# Minibinder variants against a nucleotidyltransferase domain-containing protein

The target is a nucleotidyltransferase domain-containing protein from Candidatus Woesearchaeota archaeon.

Target sequence: MIRYLLRNPNEWGYNINQIAKLNKMSVGSAFKILKKLEKDDIAVKTEISNASHYKLNFDNPETIKLCELFLLTEKRSIKGYAKVYADEIIKFKDAEMIILFGSILKGKECNDVDVLFITHQTRKVNNFCLEISQVRIKPVVPLIMEKKDLIKAMKQRKEAILDMMKEGMVLRGESLFVEVIKNVNA

Starting binder: SLDFTYARRRGGRWFNFTFRYYPDLDRLSIVPARPVPPADARDDRAALEQLSPEALRQLERMADDVVQ

The predicted pose of the binder on its target:
Amino acid sequence: MIRYLLRNPNEWGYNINQIAKLNKMSVGSAFKILKKLEKDDIAVKTEISNASHYKLNFDNPETIKLCELFLLTEKRSIKGYAKVYADEIIKFKDAEMIILFGSILKGKECNDVDVLFITHQTRKVNNFCLEISQVRIKPVVPLIMEKKDLIKAMKQRKEAILDMMKEGMVLRGESLFVEVIKNVNA
Amino acid sequence: SLDFTYARRRGGRWFNFTFRYYPDLDRLSIVPARPVPPADARDDRAALEQLSPEALRQLERMADDVVQ
Repeated sequence: MIRYLLRNPNEWGYNINQIAKLNKMSVGSAFKILKKLEKDDIAVKTEISNASHYKLNFDNPETIKLCELFLLTEKRSIKGYAKVYADEIIKFKDAEMIILFGSILKGKECNDVDVLFITHQTRKVNNFCLEISQVRIKPVVPLIMEKKDLIKAMKQRKEAILDMMKEGMVLRGESLFVEVIKNVNA
Repeated sequence: SLDFTYARRRGGRWFNFTFRYYPDLDRLSIVPARPVPPADARDDRAALEQLSPEALRQLERMADDVVQ
């Protein structure tokens, strides 16, 4: 449940029927989980027209820490070829956030390795990726943005960045990821 | 996204690039490549025509940064 709400931010939240469908569970199960999250102040309920809508309560520090912990544990699921590249990429220290995305996460053969870097250090990133690309079979292709550009693209609902934030693997910057989602959710 | 080639001449030398264009974001990435002999340095004119004026300026800055 938390994974879905974090990866699919919505200004107004979701009603129980939407949450049940999108998480492939019964409406009764979705209600039970959402009531617990509301009781624990992890989710907030808002009445919109004819239905209750739920979204993450980012005013609660516990919500923030649970989201960060979730992203950290999700990173442990990286296996195989993707893990080889992730372990190399995370050696780059001058980025606030690093997100592995694209076909390498799909478990199929890929021609390259796509990575989002949130940093001002454009030259350092390009040099780092060139070095990896010379010793590994697949090139590492960096997309470089600053934090403000990421937030702007998210608010403008740019499809490419929404897909990266929905399906990408956060290698570094779990706190920044949650901060960005909080800004979009506000 | 759209991958395309771009060639820049400076100081009597050719520099070959592969760029990735993200039209939705209006942003470019340099696709790292291993050195290849420049038998046929060519611009992908069809791809260049798809770039916004701002993306073209970005392309020129990124190429200048590498060749300097």

All structures and binding effects here are computed predictions, and none has been tested experimentally.

## I30L+V31G+M62Q

Problem: How does the starting binder respond to these substitutions in strand 3 and helix 2?

Solution: The variant is predicted to be helpful and becomes the running best. M62 has no steady contact, whereas Q62 rests against target T122 and hydrogen-bonds to target N126. L30, like I30, only grazes the target, and G31 gives up most contact with target V141. An amide suits the polar target helix, although no substitution can be credited alone.

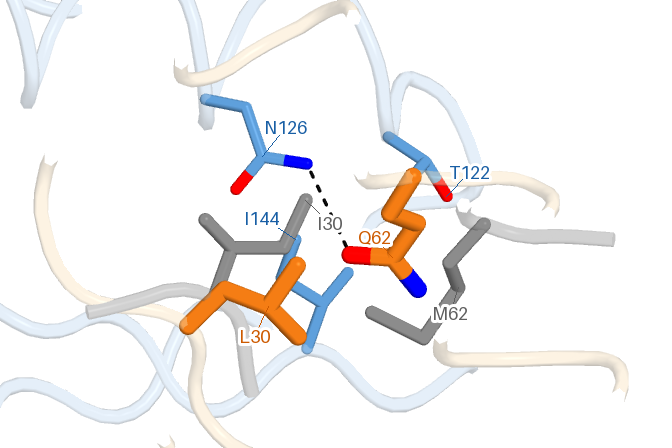
I30L and M62Q near target T122, N126 and I144, with old side chains gray, new ones orange and target residues blue. Each close-up shows one of several predicted models, with close polar atoms joined by dashes; the description keeps to bonds found in a majority of the models.

## G31R+D65K+V67I

Problem: What follows from adding positive charges to strand 3 and helix 2, along with an isoleucine?

Solution: The set is predicted to be very harmful. R31 reaches target P139, but K65 loses D65's salt bridge to target R123, and I67 has no steady contact. Binder Q62 also loses its partners. Repulsion between lysine and target R123 may loosen the binder helix.

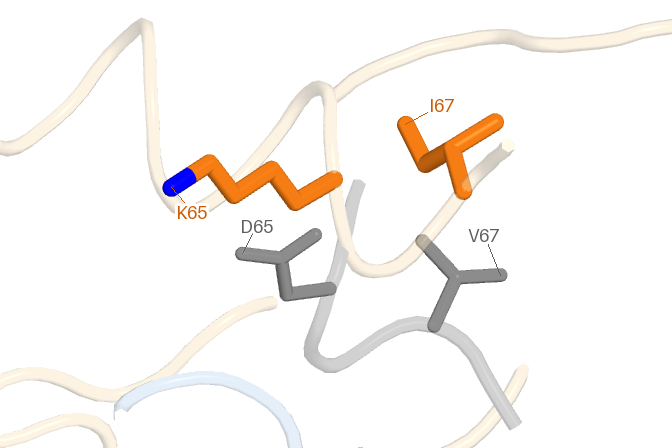
D65K and V67I, with the old binder laid onto the new pose and no target residue close enough to draw.

## D3L+L25I+Q62R

Problem: How do substitutions in strand 1, the loop before strand 3 and helix 2 combine?

Solution: Together they are predicted to be strongly harmful. L3 gains contact with target D112, but I25 keeps only target K158 and I161, losing A160. R62 gives up the hydrogen bond to target N126 and the contact with T122, perhaps because it is too long for that spot.

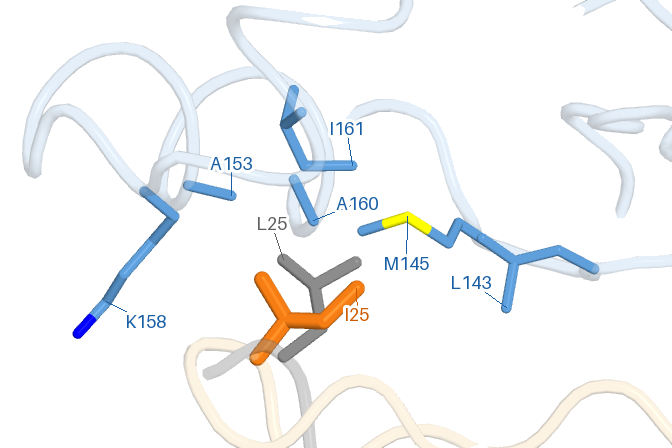
L25I among target L143, M145, K158, A160 and I161.

## L25F+L30F+D65N

Problem: What about phenylalanines in the loop and strand 3, with an amide in helix 2?

Solution: This is predicted to be very harmful, and no reliable pose emerges. In the running best, L25 nestles against target K158, A160 and I161, where a ring might be too bulky. N65 also lacks the charge that pairs with target R123.

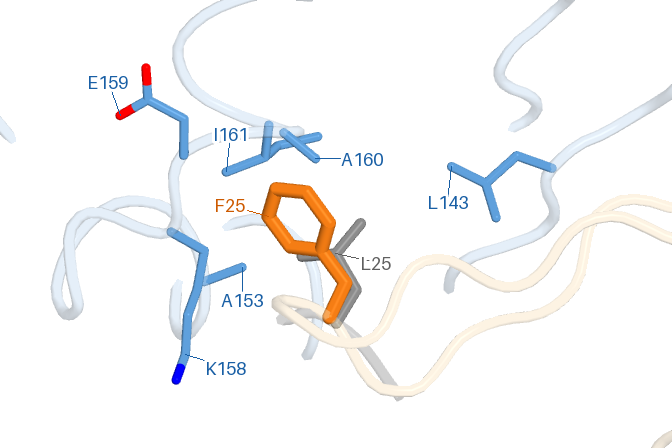
L25F near target K158, A160 and I161, with the variant laid onto the earlier pose.

## R20Y+R27L+D65Q

Problem: How does the binder fare with uncharged residues at these sites in strands 2 and 3 and helix 2?

Solution: The effect is predicted to be severely harmful, with the binder's placement uncertain. The original residues all form salt bridges: R20 with target D112 and D114, R27 with target D149, and D65 with target R123. Removing them together plausibly costs too much.

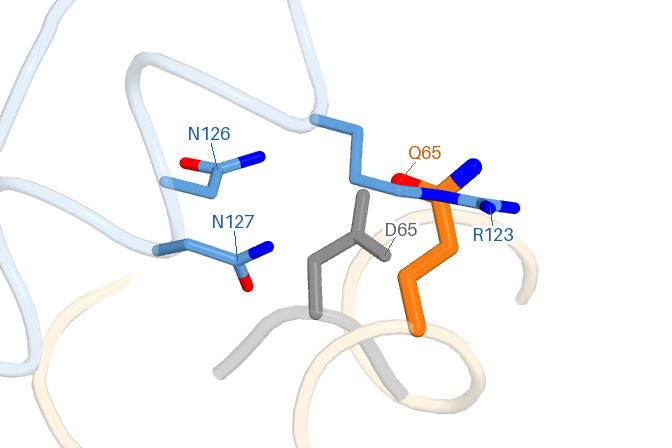
D65Q near target R123, N126 and N127, with the variant laid onto the earlier pose.

## R27L+D65E+Q68R

Problem: What happens with leucine in strand 3, a longer acid in helix 2 and a terminal arginine?

Solution: The combination is predicted to be very harmful. L27 lies against target L143 and M145 but cannot pair with D149. E65 touches target R123 and hydrogen-bonds to N126, without the old salt bridge. R68 finds no steady partner, and binder Q62 loses its contacts. Hydrophobic packing at position 27 apparently does not offset these losses.

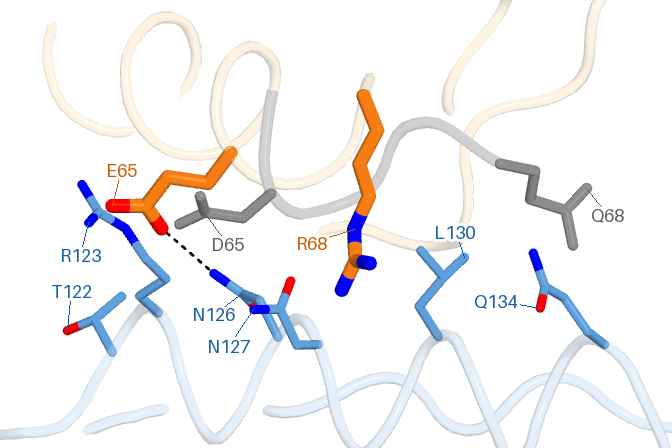
D65E and Q68R near target R123, N126, L130 and Q134.

## L25I+R27K+L30A

Problem: What do these modest substitutions in the loop and strand 3 do?

Solution: They are predicted to be highly harmful, leaving the pose unresolved. Lysine keeps R27's charge, but its shorter reach may pair less well with target D149. I25 reshapes a contact with the target loop, and A30 trims a residue that scarcely touches the target.

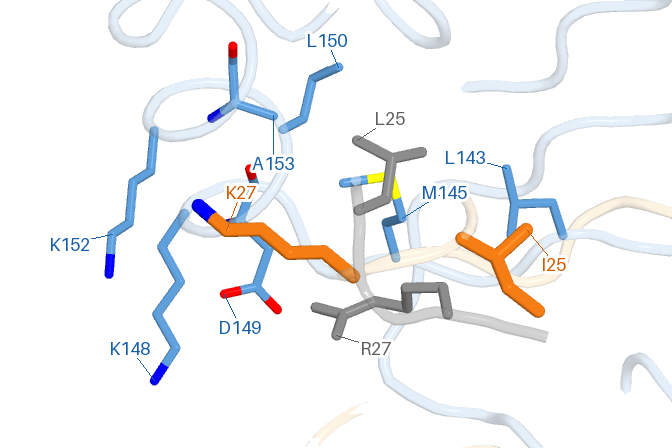
L25I and R27K near target L143, M145 and D149, with the variant laid onto the earlier pose.

## Y22F+D24N+Q62L

Problem: What comes of lowering polarity in strand 2, the following loop and helix 2?

Solution: The outcome is predicted to be very harmful, with no dependable pose. Y22, which sits against target L143 and M164, loses its hydroxyl. N24 may accept hydrogen bonds from the backbone of target E159 and A160 less well than aspartate. L62 cannot hydrogen-bond to target N126 through its side chain.

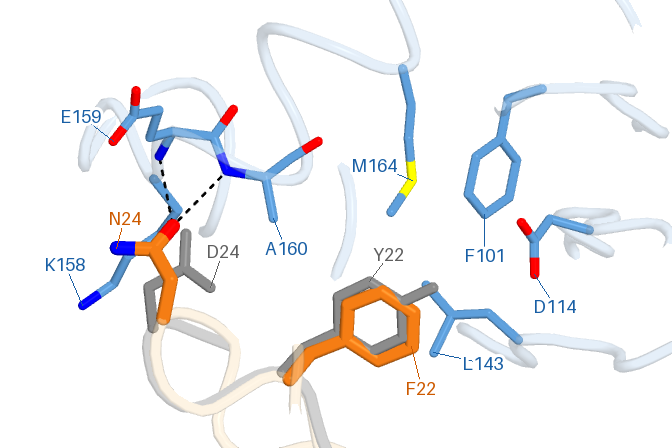
D24N and Y22F near target L143, E159, A160 and M164.

## R20Y+D65E+V66A

Problem: How does tyrosine in strand 2 combine with neighboring substitutions in helix 2?

Solution: This variant is predicted to be strongly harmful, and its pose is uncertain. Tyrosine cannot replace R20's salt bridges to target D112 and D114, and alanine shortens the side chain resting on target N126. E65 keeps the negative charge. The individual costs are unclear.

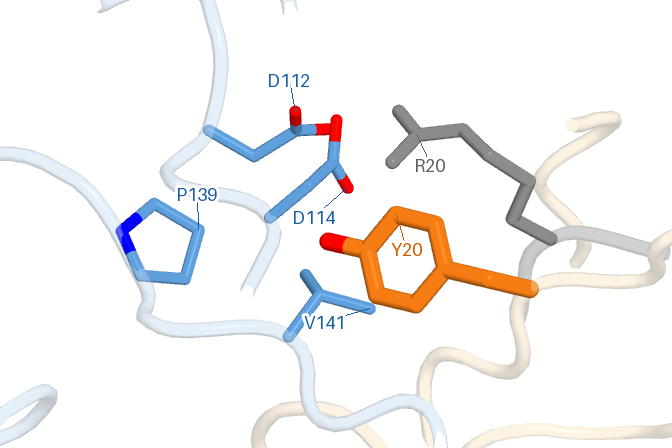
R20Y near target D112, D114, P139 and V141.

## D3L+P32A+D65Y

Problem: What results from leucine in strand 1, alanine in strand 3 and tyrosine in helix 2?

Solution: The set is predicted to be harmless, though with no gain, so the running best stays. L3 meets target D112, while A32 only brushes target L130 and P139, against which proline sits firmly. Y65 trades the salt bridge to target R123 for a hydrogen bond. Binder Q62 loses its contacts, but binder R27 bonds to the backbone of target I144, so gains may balance losses.

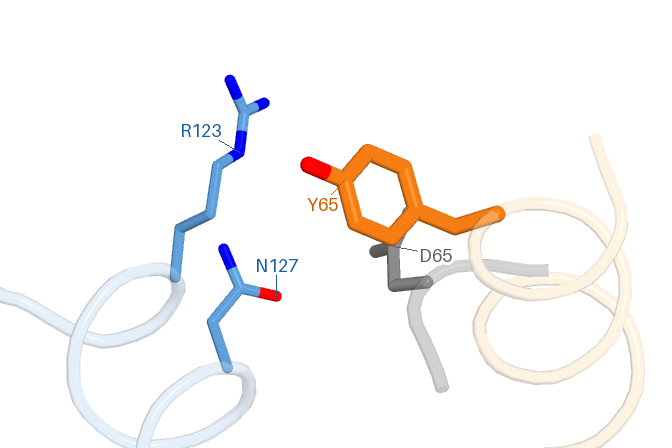
D65Y near target R123 and N127, with the old binder laid onto the new pose.

## R20H+P32T+D65Q

Problem: What if strands 2 and 3 and helix 2 each take a polar, largely neutral residue?

Solution: These substitutions are predicted to be harmless, about level with the running best, and are not kept. H20 and Q65 give up their salt bridges, though Q65 still touches target R123. T32 keeps target P139 but loses L130. New hydrogen bonds from binder R27 and S29 to the backbone of target I144 and L143 may compensate. Those salt bridges therefore seem dispensable in some settings.

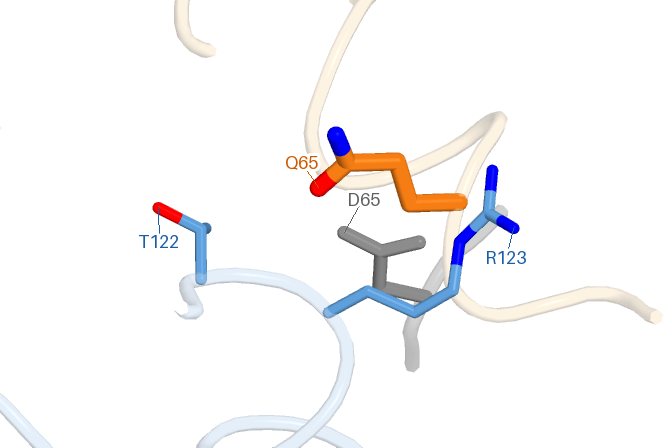
D65Q near target T122 and R123, with the old binder laid onto the new pose.

## S29V+L30S+D65R

Problem: How does a polarity swap in strand 3 fare alongside a charge reversal in helix 2?

Solution: It is predicted to be very harmful, and the binder cannot be placed reliably. R65 would set a positive charge beside target R123, as K65 does. Branched V29 might crowd target V141, which serine touches, while S30 removes a hydrophobic side chain.

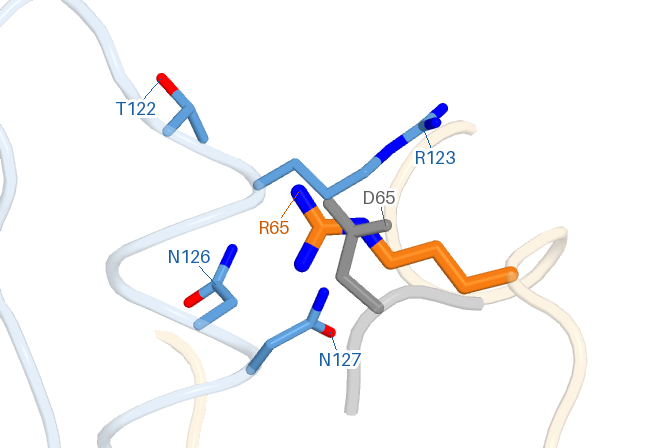
D65R near target R123 and N126, with the variant laid onto the earlier pose.

## Y22F+R27Y+S29Y

Problem: What is the effect of these aromatic substitutions in strands 2 and 3?

Solution: Their joint effect is predicted to be severely harmful, with the pose in doubt. Y27 cannot form the salt bridge to target D149, and Y29 may be too large beside target V141. F22 keeps the ring that meets target L143 and M164, so its share is unclear.

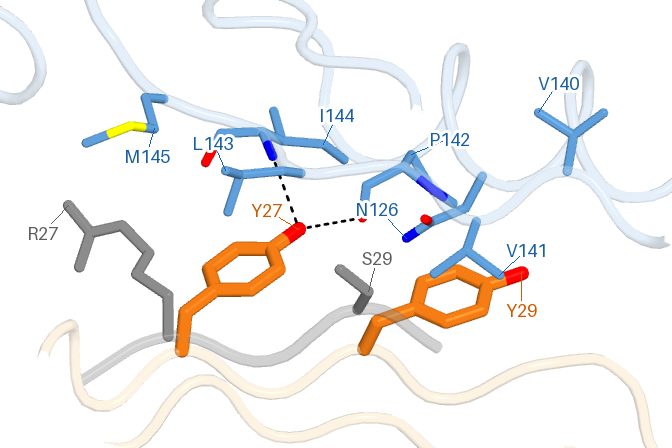
R27Y and S29Y along target V141, P142, L143, I144 and M145.

## D3E+Y22F+D24A

Problem: What about a longer acid in strand 1, phenylalanine in strand 2 and alanine in the loop?

Solution: The variant is predicted to be highly harmful and lacks a trustworthy pose. Position 3 has no steady contact to lose, but A24 removes the carboxylate that bonds to the backbone of target E159 and A160. As with D24N, Y22F comes along, so the two positions cannot be judged separately.

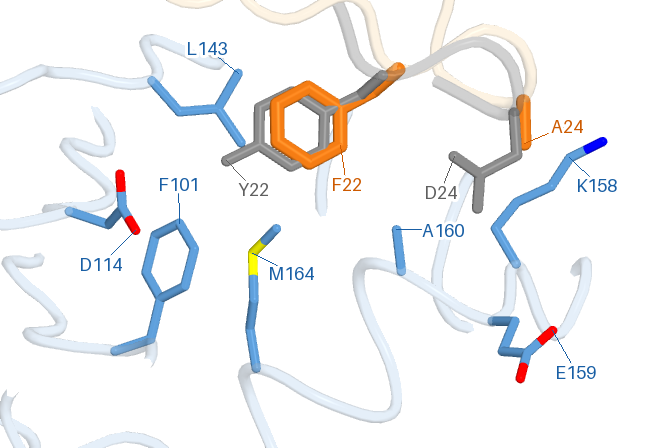
Y22F and D24A near target L143, E159, A160 and M164.

## R27Q+V66L+Q68Y

Problem: How does glutamine in strand 3 work with larger residues at the binder's C-terminal end?

Solution: This is predicted to be very harmful. Q27 touches target M145 but loses the salt bridge to D149. L66 adds target L130 to valine's contact with N126, while binder P32 loses L130, and Y68 has no steady partner. The missing arginine is a plausible cause.

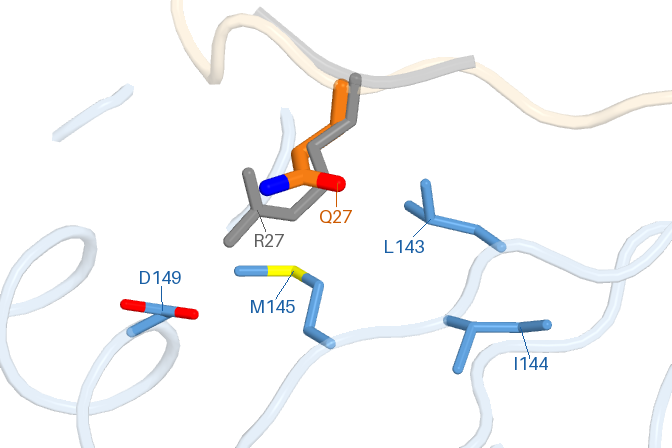
R27Q near target L143, I144, M145 and D149.

## R20K+L25F+L30A

Problem: What follows from lysine in strand 2, phenylalanine in the loop and alanine in strand 3?

Solution: The result is predicted to be strongly harmful, with no settled pose. K20 keeps a positive charge for target D112 and D114, and A30 replaces a marginal contact. F25 may fit poorly against target K158, A160 and I161, although it is never tested alone.

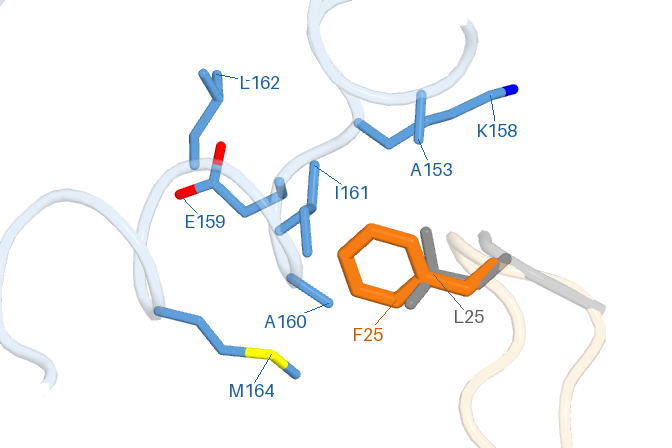
L25F near target K158, A160 and I161, with the variant laid onto the earlier pose.

## S29A+A33M+D65E

Problem: How do alanine and methionine in strand 3 combine with a longer acid in helix 2?

Solution: The set is predicted to be helpful and becomes the running best. A29 meets target L143, whereas serine meets V141. M33 grazes target L130, where alanine has no steady contact, and E65 touches target R123 without the salt bridge. Binder R27 gains a hydrogen bond to the backbone of target I144, and binder L30 reaches target N126. Strand 3 may sit better, but since D65E also appears in harmful variants, the combination gets the credit.

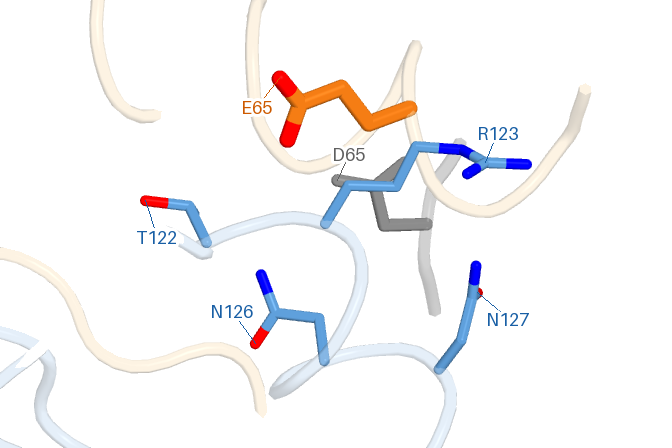
D65E near target T122, R123, N126 and N127.

## The overall best design

The best design carries S29A+I30L+V31G+A33M+M62Q+D65E and is predicted to bind far better than the starting binder.

Final binder: SLDFTYARRRGGRWFNFTFRYYPDLDRLALGPMRPVPPADARDDRAALEQLSPEALRQLERQADEVVQ

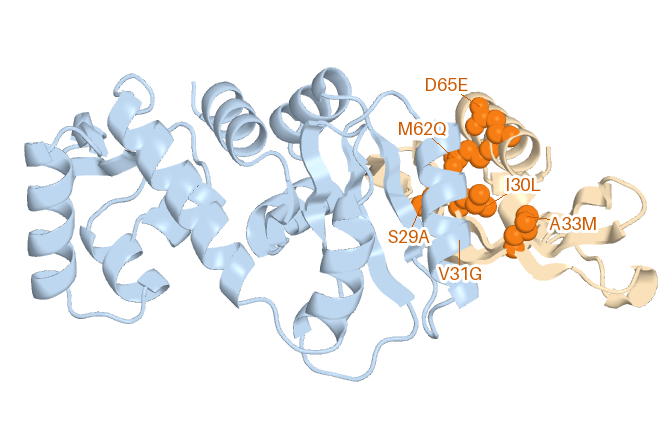
The whole final complex, with the target pale blue, the binder pale orange and side chains that differ from the start as orange spheres.

## What this target wants

The predictions favor arginine at binder position 27, pairing with target D149, lying against L143 and M145, and bonding to the backbone of I144. They also favor keeping binder Y22 against target L143 and M164, binder D24 bonded to the backbone of target E159 and A160, and binder L25 against target K158 and A160. Every variant that alters one of these positions is predicted to be very harmful, though always alongside other substitutions.

Binder R20 complements target D112 and D114, but histidine is tolerated in one setting. A small side chain at binder position 29 suits the target strand, while position 32, beside target P139, accepts proline, alanine or threonine. Against the target helix, the predictions favor binder Q62 for T122 and N126, binder L30 and V66 for N126, and an acid at binder position 65 near R123, where glutamine and tyrosine can also be tolerated.

The predictions argue against positive charge at binder position 65, bulky or branched replacements at 25 and 29, and giving up R27 or D24.